The target is a bacterial corrinoid adenosyltransferase, and the binder is a 71-residue minibinder.

Target sequence: MSIVTKTGDGGTTGLFGGERLPKDHPRIHAYGTVDELNAAIGVARATSGMPAGINVQLLEIQHMLFRVGGDLATPLTKRAKEDRVSPDHTKKIEGWLSALEELLPPQTAFILPGGSPASASLHLARTICRRAERWVVALSATEEINAEVRVFLNRLGDYLFLAARMTNVGAGIPEQEVEY

Starting design: DEEEEAKFEAGLAILRKEADEKPIMFGVMPKKSPNEPGELRILDPDGKLYTYKYDTNDEALALLEAFIKSQ

Modelled complex:
């Protein structure tokens, strides 16, 4: 079976449930950006020096991001919610976020994204995560969606920031503060 | 003083490699003043957080090494 289907050549794509939308529709942007985020996390995981503890969490996040993408690609109906993002997914991110916060010194200045290659990759993923969240907000302005998706992405952005900091700590690379 | 911090950082680098194999993550919270202990905070693979007070860099390294070996 070929991966090339050509059904998207006319500038549309299919949703779960058979509906087709323009490729620039906010729903397509939302789950397409989540797909991009997942790829960016894959790059981060493949980067030398990624701490194993963070890498394990990022793997679980990649699995959860498939659920996020499917949730966004499936318009809300009166169907069962077994394959939707739930508060339990968000609580898992919040638990990891809280734990990382305990391991890191307080931050009192803005920092430059960077340091180790692993940290830099996580910061890139963080900015993509923020863009995915913005597309979810845009979509929610015109369509009813699972509100937990936005909450999840918001928490994930905070997690990626702290994970990037933790990665620099693990590499012995000090954070660079912004100079004005 | 600078030589002692370099020794501490070298010790942490060794133990961080060992911790990573478990995996264990940890943070070293510096002393707020010479008369107050610092804190070594350790997150085990099950997500449990442990906090140990330390007075010297050598004590922090010993606590961390003992924790890692216990896992």
């Amino acid at each position: 079976m070929s991966i090339v289907t050509k059904t998207g050549d006319g500038g549309t794509t299919g949703l779960f449930g058979g509906e087709r939308l323009p490729k620039d529709h906010p729903r397509i942007h939302a789950y397409g950006t989540v797909d991009e985020l997942n790829a960016a996390i894959g790059v981060a995981r493949a980067t030398s020096g990624m701490p194993a503890g963070i890498n394990v969490q990022l793997l679980e996040i990649q699995h959860m991001l498939f659920r996020v993408g499917g949730d966004l690609a499936t318009p809300l109906t009166k169907r069962a919610k077994e394959d939707r993002v739930s508060p339990d997914h968000t609580k898992k991110i919040e638990g990891w976020l809280s734990a990382l916060e305990e391991l890191l010194p307080p931050q009192t200045a803005f920092i430059l994204p960077g340091g180790s290659p692993a940290s830099a990759s996580l910061h890139l993923a963080r900015t993509i995560c923020r863009r995915a969240e913005r597309w979810v907000v845009a979509l929610s302005a015109t369509e009813e969606i699972n509100a937990e998706v936005r909450v999840f992405l918001n928490r994930l952005g905070d997690y990626l920031f702290l994970a990037a900091r933790m990665t620099n700590v693990g590499a012995g690379i000090p954070e660079q503060e912004v100079e004005y | 003083d600078e030589e002692e911090e370099a020794k501490f950082e070298a010790g942490l680098a060794i133990l961080r490699k060992e911790a990573d194999e478990k995996p264990i993550m940890f943070g070293v919270m510096p002393k707020k003043s010479p008369n107050e202990p610092g804190e070594l905070r350790i997150l085990d693979p099950d997500g449990k957080l442990y906090t140990y007070k330390y007075d010297t860099n050598d004590e922090a390294l010993a606590l961390l090494e003992a924790f890692i070996k216990s896992q």

The binder sits against a largely nonpolar patch of target helices and loops. From its first helix, R16 touches target V169 and G170, while D20 meets target P51 and A52. Binder P23 follows in a loop, beside target A52 and G53. The strands supply M25, against target G53, I54, L100 and M166, and M29, against target L103, L104 and P105. Binder L43 covers target A99 and L103, and binder R41 and L49 meet target E102.

All structures and outcomes here come from computational prediction, not measurement. Each design is compared with the baseline, the best design up to that point. Edits always refer to the binder.

Problem: What does R16S/R41I, in the first helix and second strand, do to the starting design?

Solution: It ranks far worse and is dropped. R16 had touched target V169 and G170, and R41 had formed a salt bridge and a backbone hydrogen bond with target E102. Serine has little reach and isoleucine has no polar group, so either edit could matter. The model finds no reliable placement for this binder.

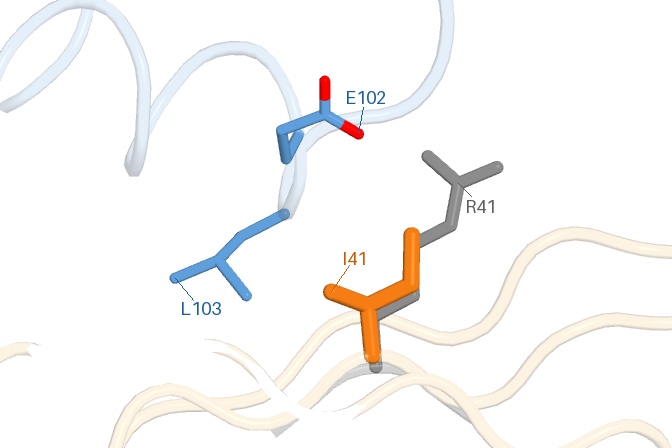
R41I near target E102 and L103, with the old side chain gray, the new one orange and target residues blue. Each close-up shows one of several predicted models, with close polar atoms joined by dashes; a bond that most other predictions lack is treated as absent in the text.

Problem: How does R16W fare?

Solution: It is predicted to improve binding and becomes the baseline. Tryptophan keeps the contact with target G170 and trades V169 for P51 and M166, while binder M25 gives up M166. A broad aromatic ring probably covers this nonpolar surface better than a flexible, charged arginine.

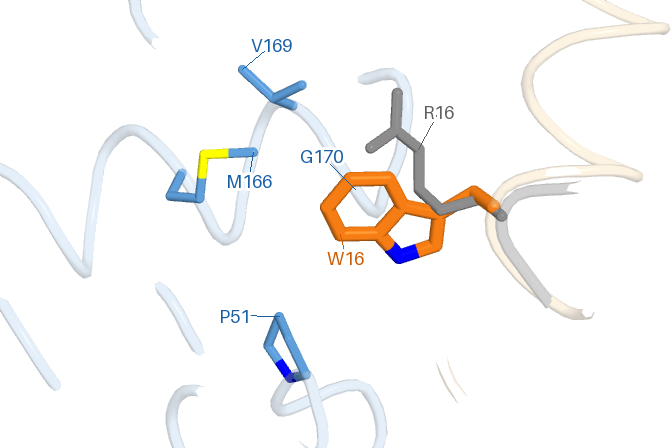
R16W with target P51, M166, V169 and G170.

Problem: What follows from F26Y/L49A, in the first and third strands?

Solution: A large predicted loss follows, and the baseline stays. F26 only grazed target L103 and M166, and L49 lay against target E102. The edits add a hydroxyl to one and shorten the other, but with no dependable model of the complex, their effects cannot be separated.

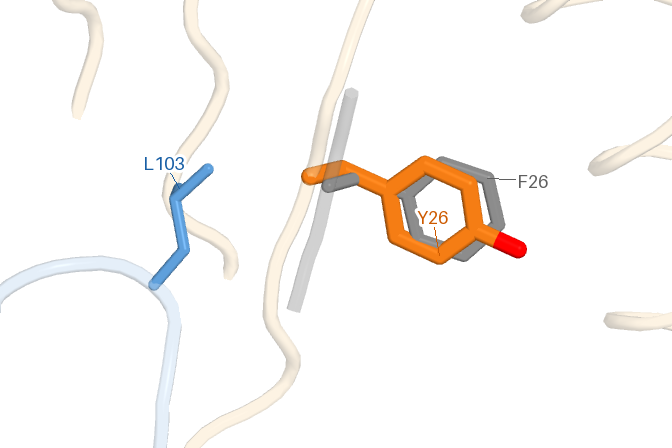
F26Y beside target L103.

Problem: What happens with M25E, in the first strand?

Solution: This design ranks far worse and is set aside. Methionine nestled among target G53, I54 and L100, whereas the glutamate version has no convincing docked position. A likely reason is the cost of stripping water from a charged group in nonpolar surroundings.

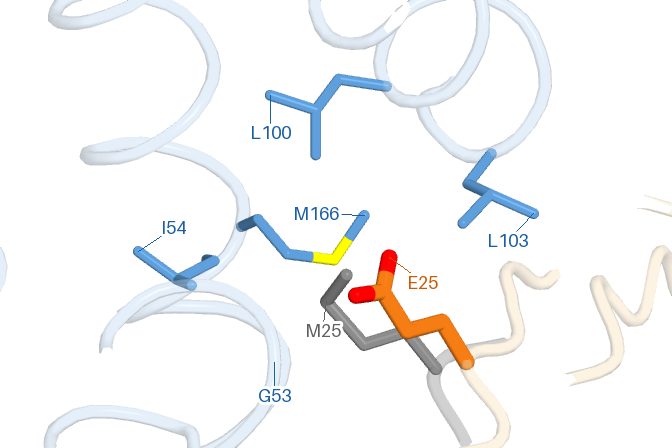
M25E among target G53, I54, L100, L103 and M166.

Problem: How does D20M/G27N, in the first helix and first strand, compare?

Solution: It is predicted to bind much more weakly, so neither edit is kept. D20 touched target P51 and A52 and hydrogen-bonded to the A52 backbone; methionine touches target G49 instead. Where G27 merely brushed target L103, asparagine bonds to its backbone and reaches target V169.

Binder M25 gains target M166 and binder L49 gains L103, but binder P23 loses target G53 and binder M29 loses L103 and L104. The missing A52 hydrogen bond is a plausible cost, though this design cannot establish that.

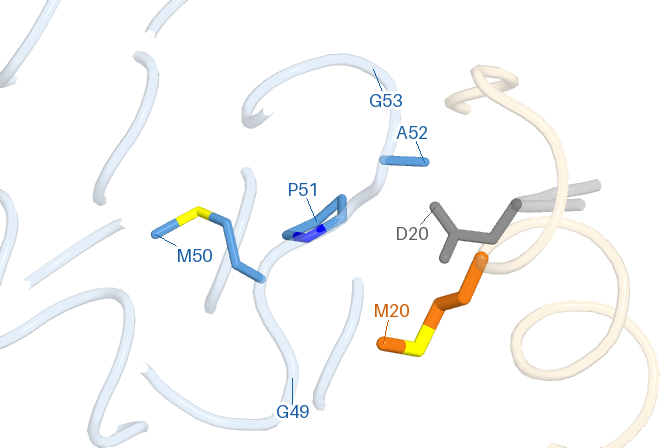
D20M beside the target stretch from G49 to G53.

Problem: What is the effect of I42Y, in the second strand?

Solution: The predicted loss is large, and isoleucine stays. I42 had only a glancing contact with target L103, which does not explain why the model can no longer place the binder reliably. The bulkier tyrosine may disturb the binder's own fold.

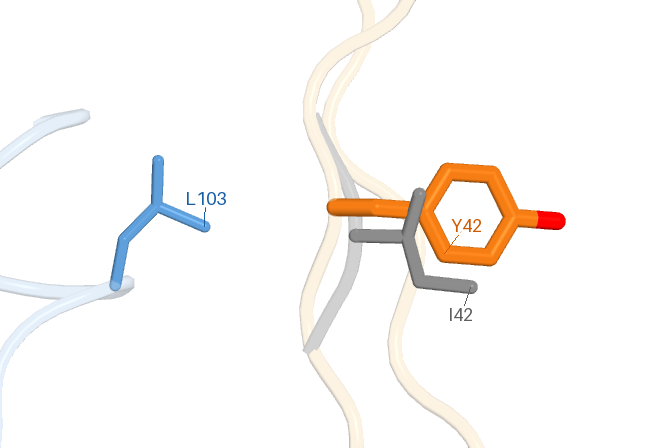
I42Y near target L103.

Problem: Where does F26Y/R41A, in the first and second strands, rank?

Solution: It ranks far below the baseline and is discarded, with no trustworthy complex to inspect. Alanine cannot reproduce the polar interactions of R41 with target E102, and tyrosine again replaces a phenylalanine at the fringe of target L103 and M166. F26Y has appeared only with other edits, so its own cost is unknown.

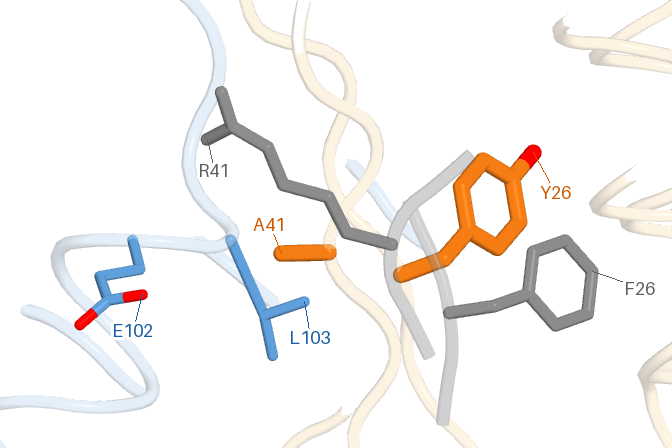
R41A and F26Y with target E102 and L103.

Problem: What about R41M/L49F, in the second and third strands?

Solution: The pair is predicted to impair binding severely and is not kept. Both original residues met target E102. Methionine is long like arginine but cannot form a salt bridge, and phenylalanine needs more room than leucine. The binder's position becomes uncertain, and either edit could be responsible.

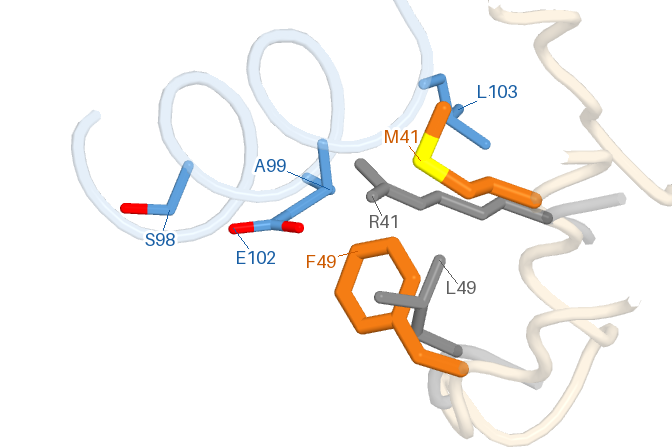
R41M and L49F with target S98, A99, E102 and L103.

Problem: How does M25H/L49F, in the first and third strands, turn out?

Solution: It ranks far worse, leaving the baseline unchanged. Histidine puts a polar ring where methionine met target G53, I54 and L100, and phenylalanine enlarges the side chain beside target E102. No credible binding arrangement emerges to show which matters more.

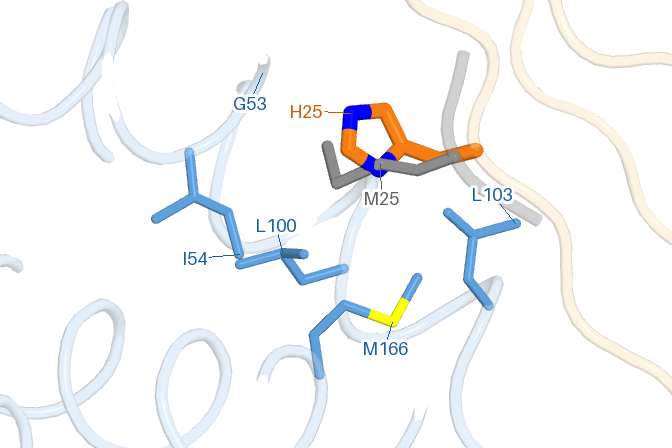
M25H with target G53, I54, L100, L103 and M166.

Problem: What does M29G/R41E, in the first and second strands, bring?

Solution: It brings a large predicted loss and is dropped. Glycine removes the side chain that lay along target L103, L104 and P105, while glutamate puts a negative charge near the acidic target E102. Both are plausible costs, but the model settles on no clear complex.

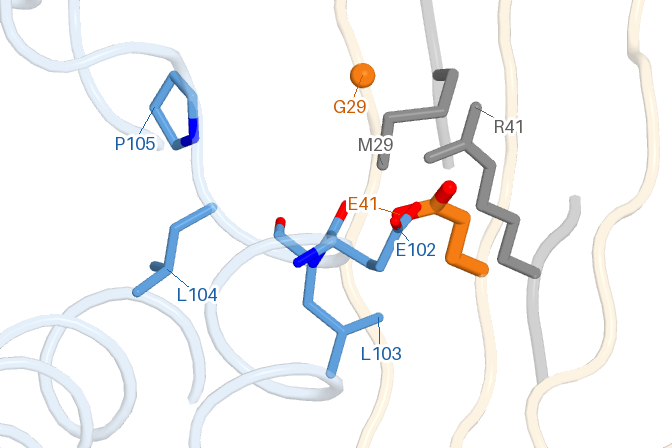
R41E and M29G with target E102, L103, L104 and P105.

Problem: How does A6R/G27N, in the first helix and first strand, fare?

Solution: This design is predicted to bind more tightly, and both edits join R16W in the baseline. Position 6 has no consistent target contact before or after. Asparagine again turns a glancing touch into a hydrogen bond with the target L103 backbone and a contact with target V169. Binder M25 trades target L100 for M166, binder P30 reaches target P105, and binder L49 adds target L103.

G27N is the likelier contributor, since its amide pairs with target backbone, although A6R could act indirectly. The result also points to D20M as the probable liability in D20M/G27N.

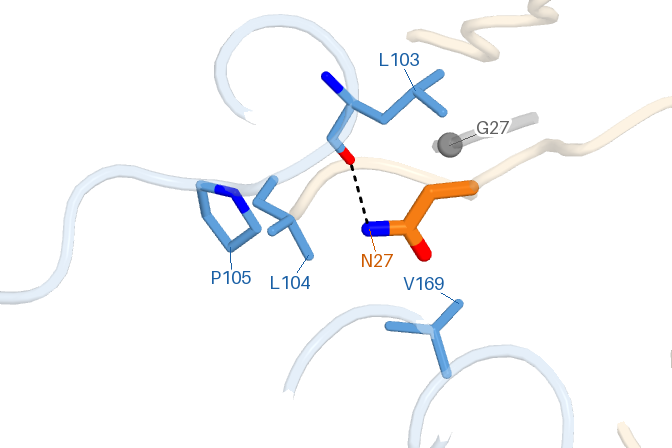
G27N with target L103, L104, P105 and V169.

Problem: What does M25Q do in the first strand?

Solution: It ranks far worse, so methionine remains. Glutamine touches target L103 in place of G53, I54 and M166. Binder P23 also loses target A52, binder M29 loses L103, and binder P30 loses P105. Glutamine is uncharged and close to methionine in size, which suggests that polarity alone is costly here.

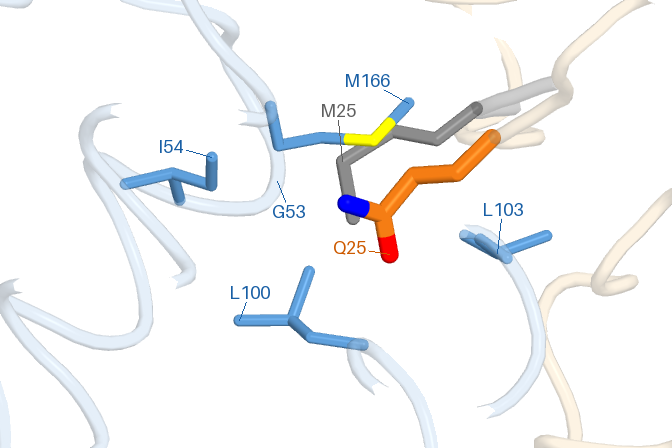
M25Q among target G53, I54, L100, L103 and M166.

Problem: What is the outcome of L43Y, in the second strand?

Solution: It is predicted to impair binding and is not carried forward. Tyrosine touches target A99 and L103 just as leucine did, so the contacts do not explain the loss. A compact aliphatic side chain may simply fit better.

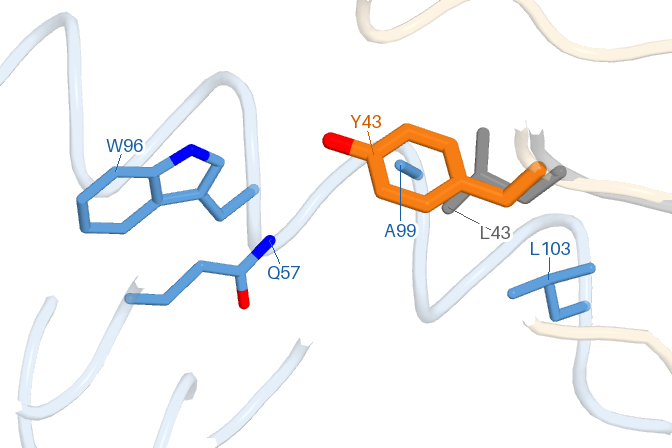
L43Y with target Q57, W96, A99 and L103.

Problem: How does L49P, in the third strand, compare?

Solution: Predicted binding is essentially unchanged, and the baseline keeps leucine. Proline retains target E102 but loses L103, which binder R41 picks up. Binder P23 loses target A52, and binder M29 loses L103 and L104. Leucine appears dispensable here, and some contacts can shift without moving the ranking.

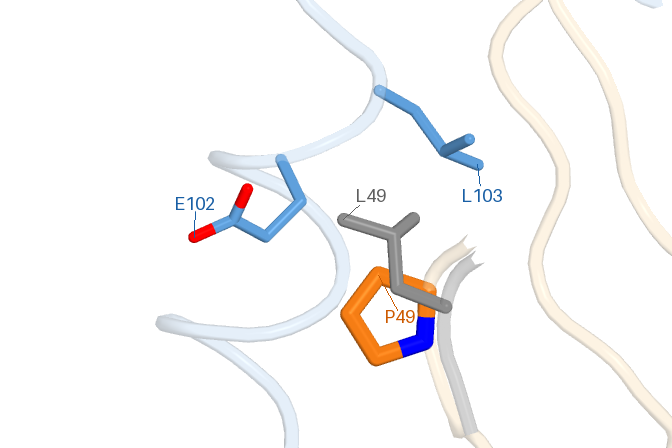
L49P beside target E102 and L103.

Problem: What happens when M25H is made alone?

Solution: The design is predicted to bind far more weakly and is set aside. Histidine keeps target G53 and M166 but loses I54. Binder N27 and R41 gain contact with target L103, while binder P23 loses target A52 and binder M29 loses L103 and L104. Like glutamate and glutamine, histidine is polar, so this site probably needs a hydrophobic side chain.

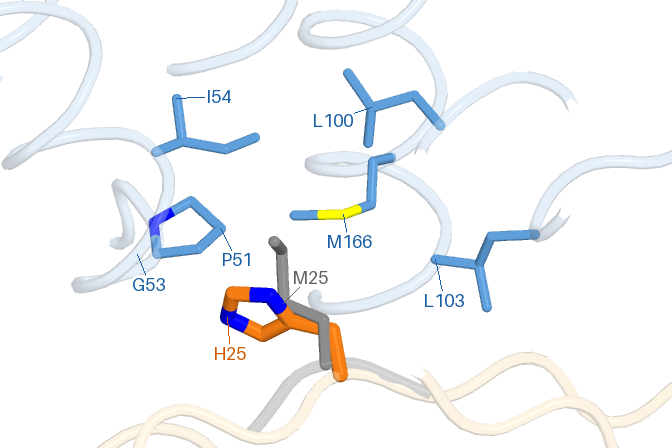
M25H with target P51, G53, I54, L100, L103 and M166.

Problem: Where does W16F/R41F, in the first helix and second strand, rank?

Solution: It ranks far worse and is discarded. Phenylalanine offers a smaller ring than the tryptophan that covered target P51, M166 and G170, and at position 41 it cannot make arginine's polar links to target E102. With no reliable placement, neither edit can be singled out.

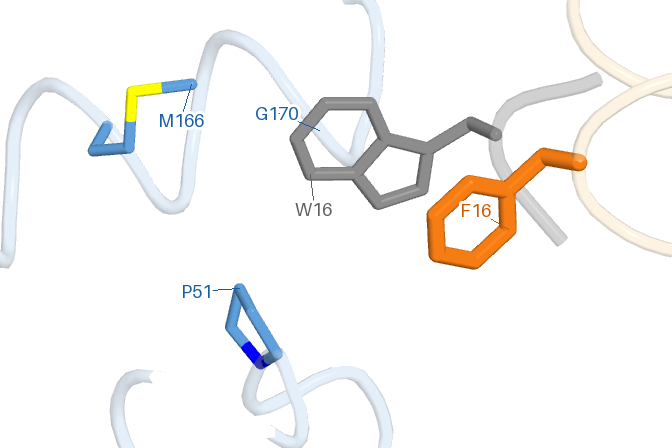
W16F, laid onto the baseline's pose, with target P51, M166 and G170.

Problem: What results from P23Q/M29F, in the loop and first strand?

Solution: The result is a predicted gain, and both edits enter the baseline. Glutamine meets target A52 and G53 as proline did, and phenylalanine lies along target L103, L104 and P105 as methionine did. Binder P30 loses target P105. These contacts do not account for the gain. The aromatic ring may fit more snugly, or the loop may relax without proline.

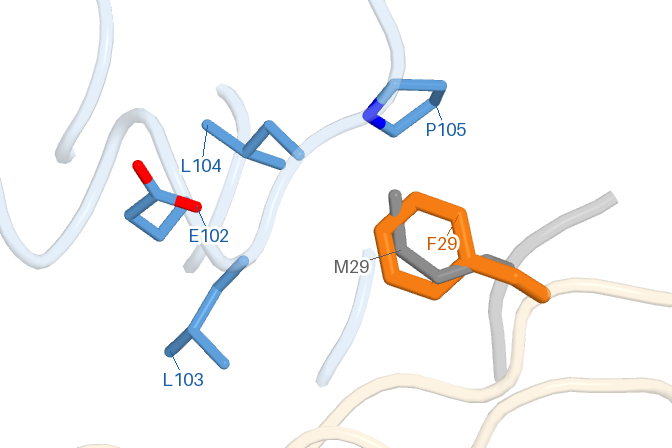
M29F with target E102, L103, L104 and P105.

Problem: What is the effect of R41N, in the second strand?

Solution: It ranks worse, and arginine stays. In this baseline R41 hydrogen-bonds to the target E102 backbone but no longer forms the salt bridge. Asparagine keeps that hydrogen bond, while binder L49 loses target L103. The bond alone therefore seems insufficient, and arginine's length or charge may also help.

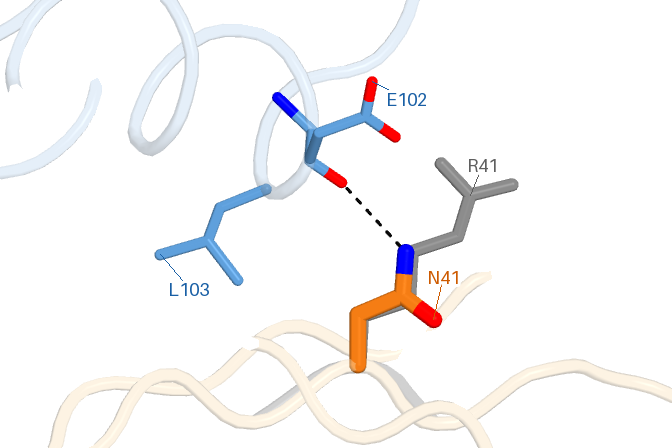
R41N beside target E102 and L103.

The best design overall carries A6R/R16W/P23Q/G27N/M29F. It ranks far better than the start, and its interface is predicted with confidence.

Final design: DEEEERKFEAGLAILWKEADEKQIMFNVFPKKSPNEPGELRILDPDGKLYTYKYDTNDEALALLEAFIKSQ

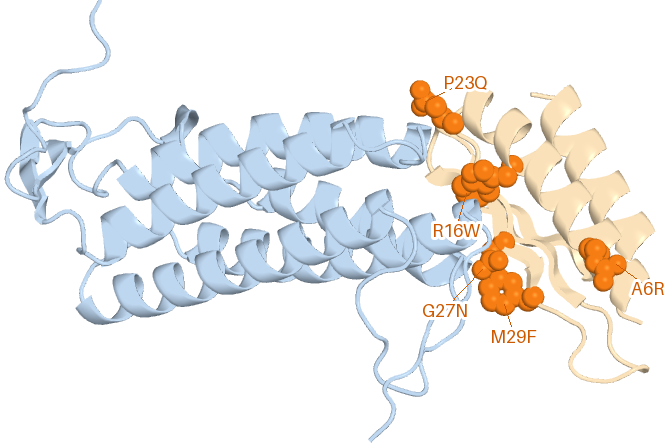
The whole final complex, with the target pale blue, the binder pale orange and side chains that differ from the start as orange spheres.

Against this target, the predictions favor hydrophobic coverage combined with hydrogen bonds to the target's backbone. On the binder, they favor tryptophan at 16 over target P51, M166 and G170, methionine at 25 against target I54 and M166, and leucine at 43 on target A99 and L103. Phenylalanine at 29, along target L103 to P105, is favored together with glutamine at 23.

The favored polar residues are binder D20, N27 and R41, which bond to the backbones of target A52, L103 and E102, respectively. Only R41 was edited alone, so the evidence for the other two is less direct. Binder position 49 appears more tolerant, accepting proline as well as leucine.

The predictions argue against polar or charged side chains at binder position 25, tyrosine at 42 or 43, and giving up arginine at 41. Replacing D20 with methionine also looks costly.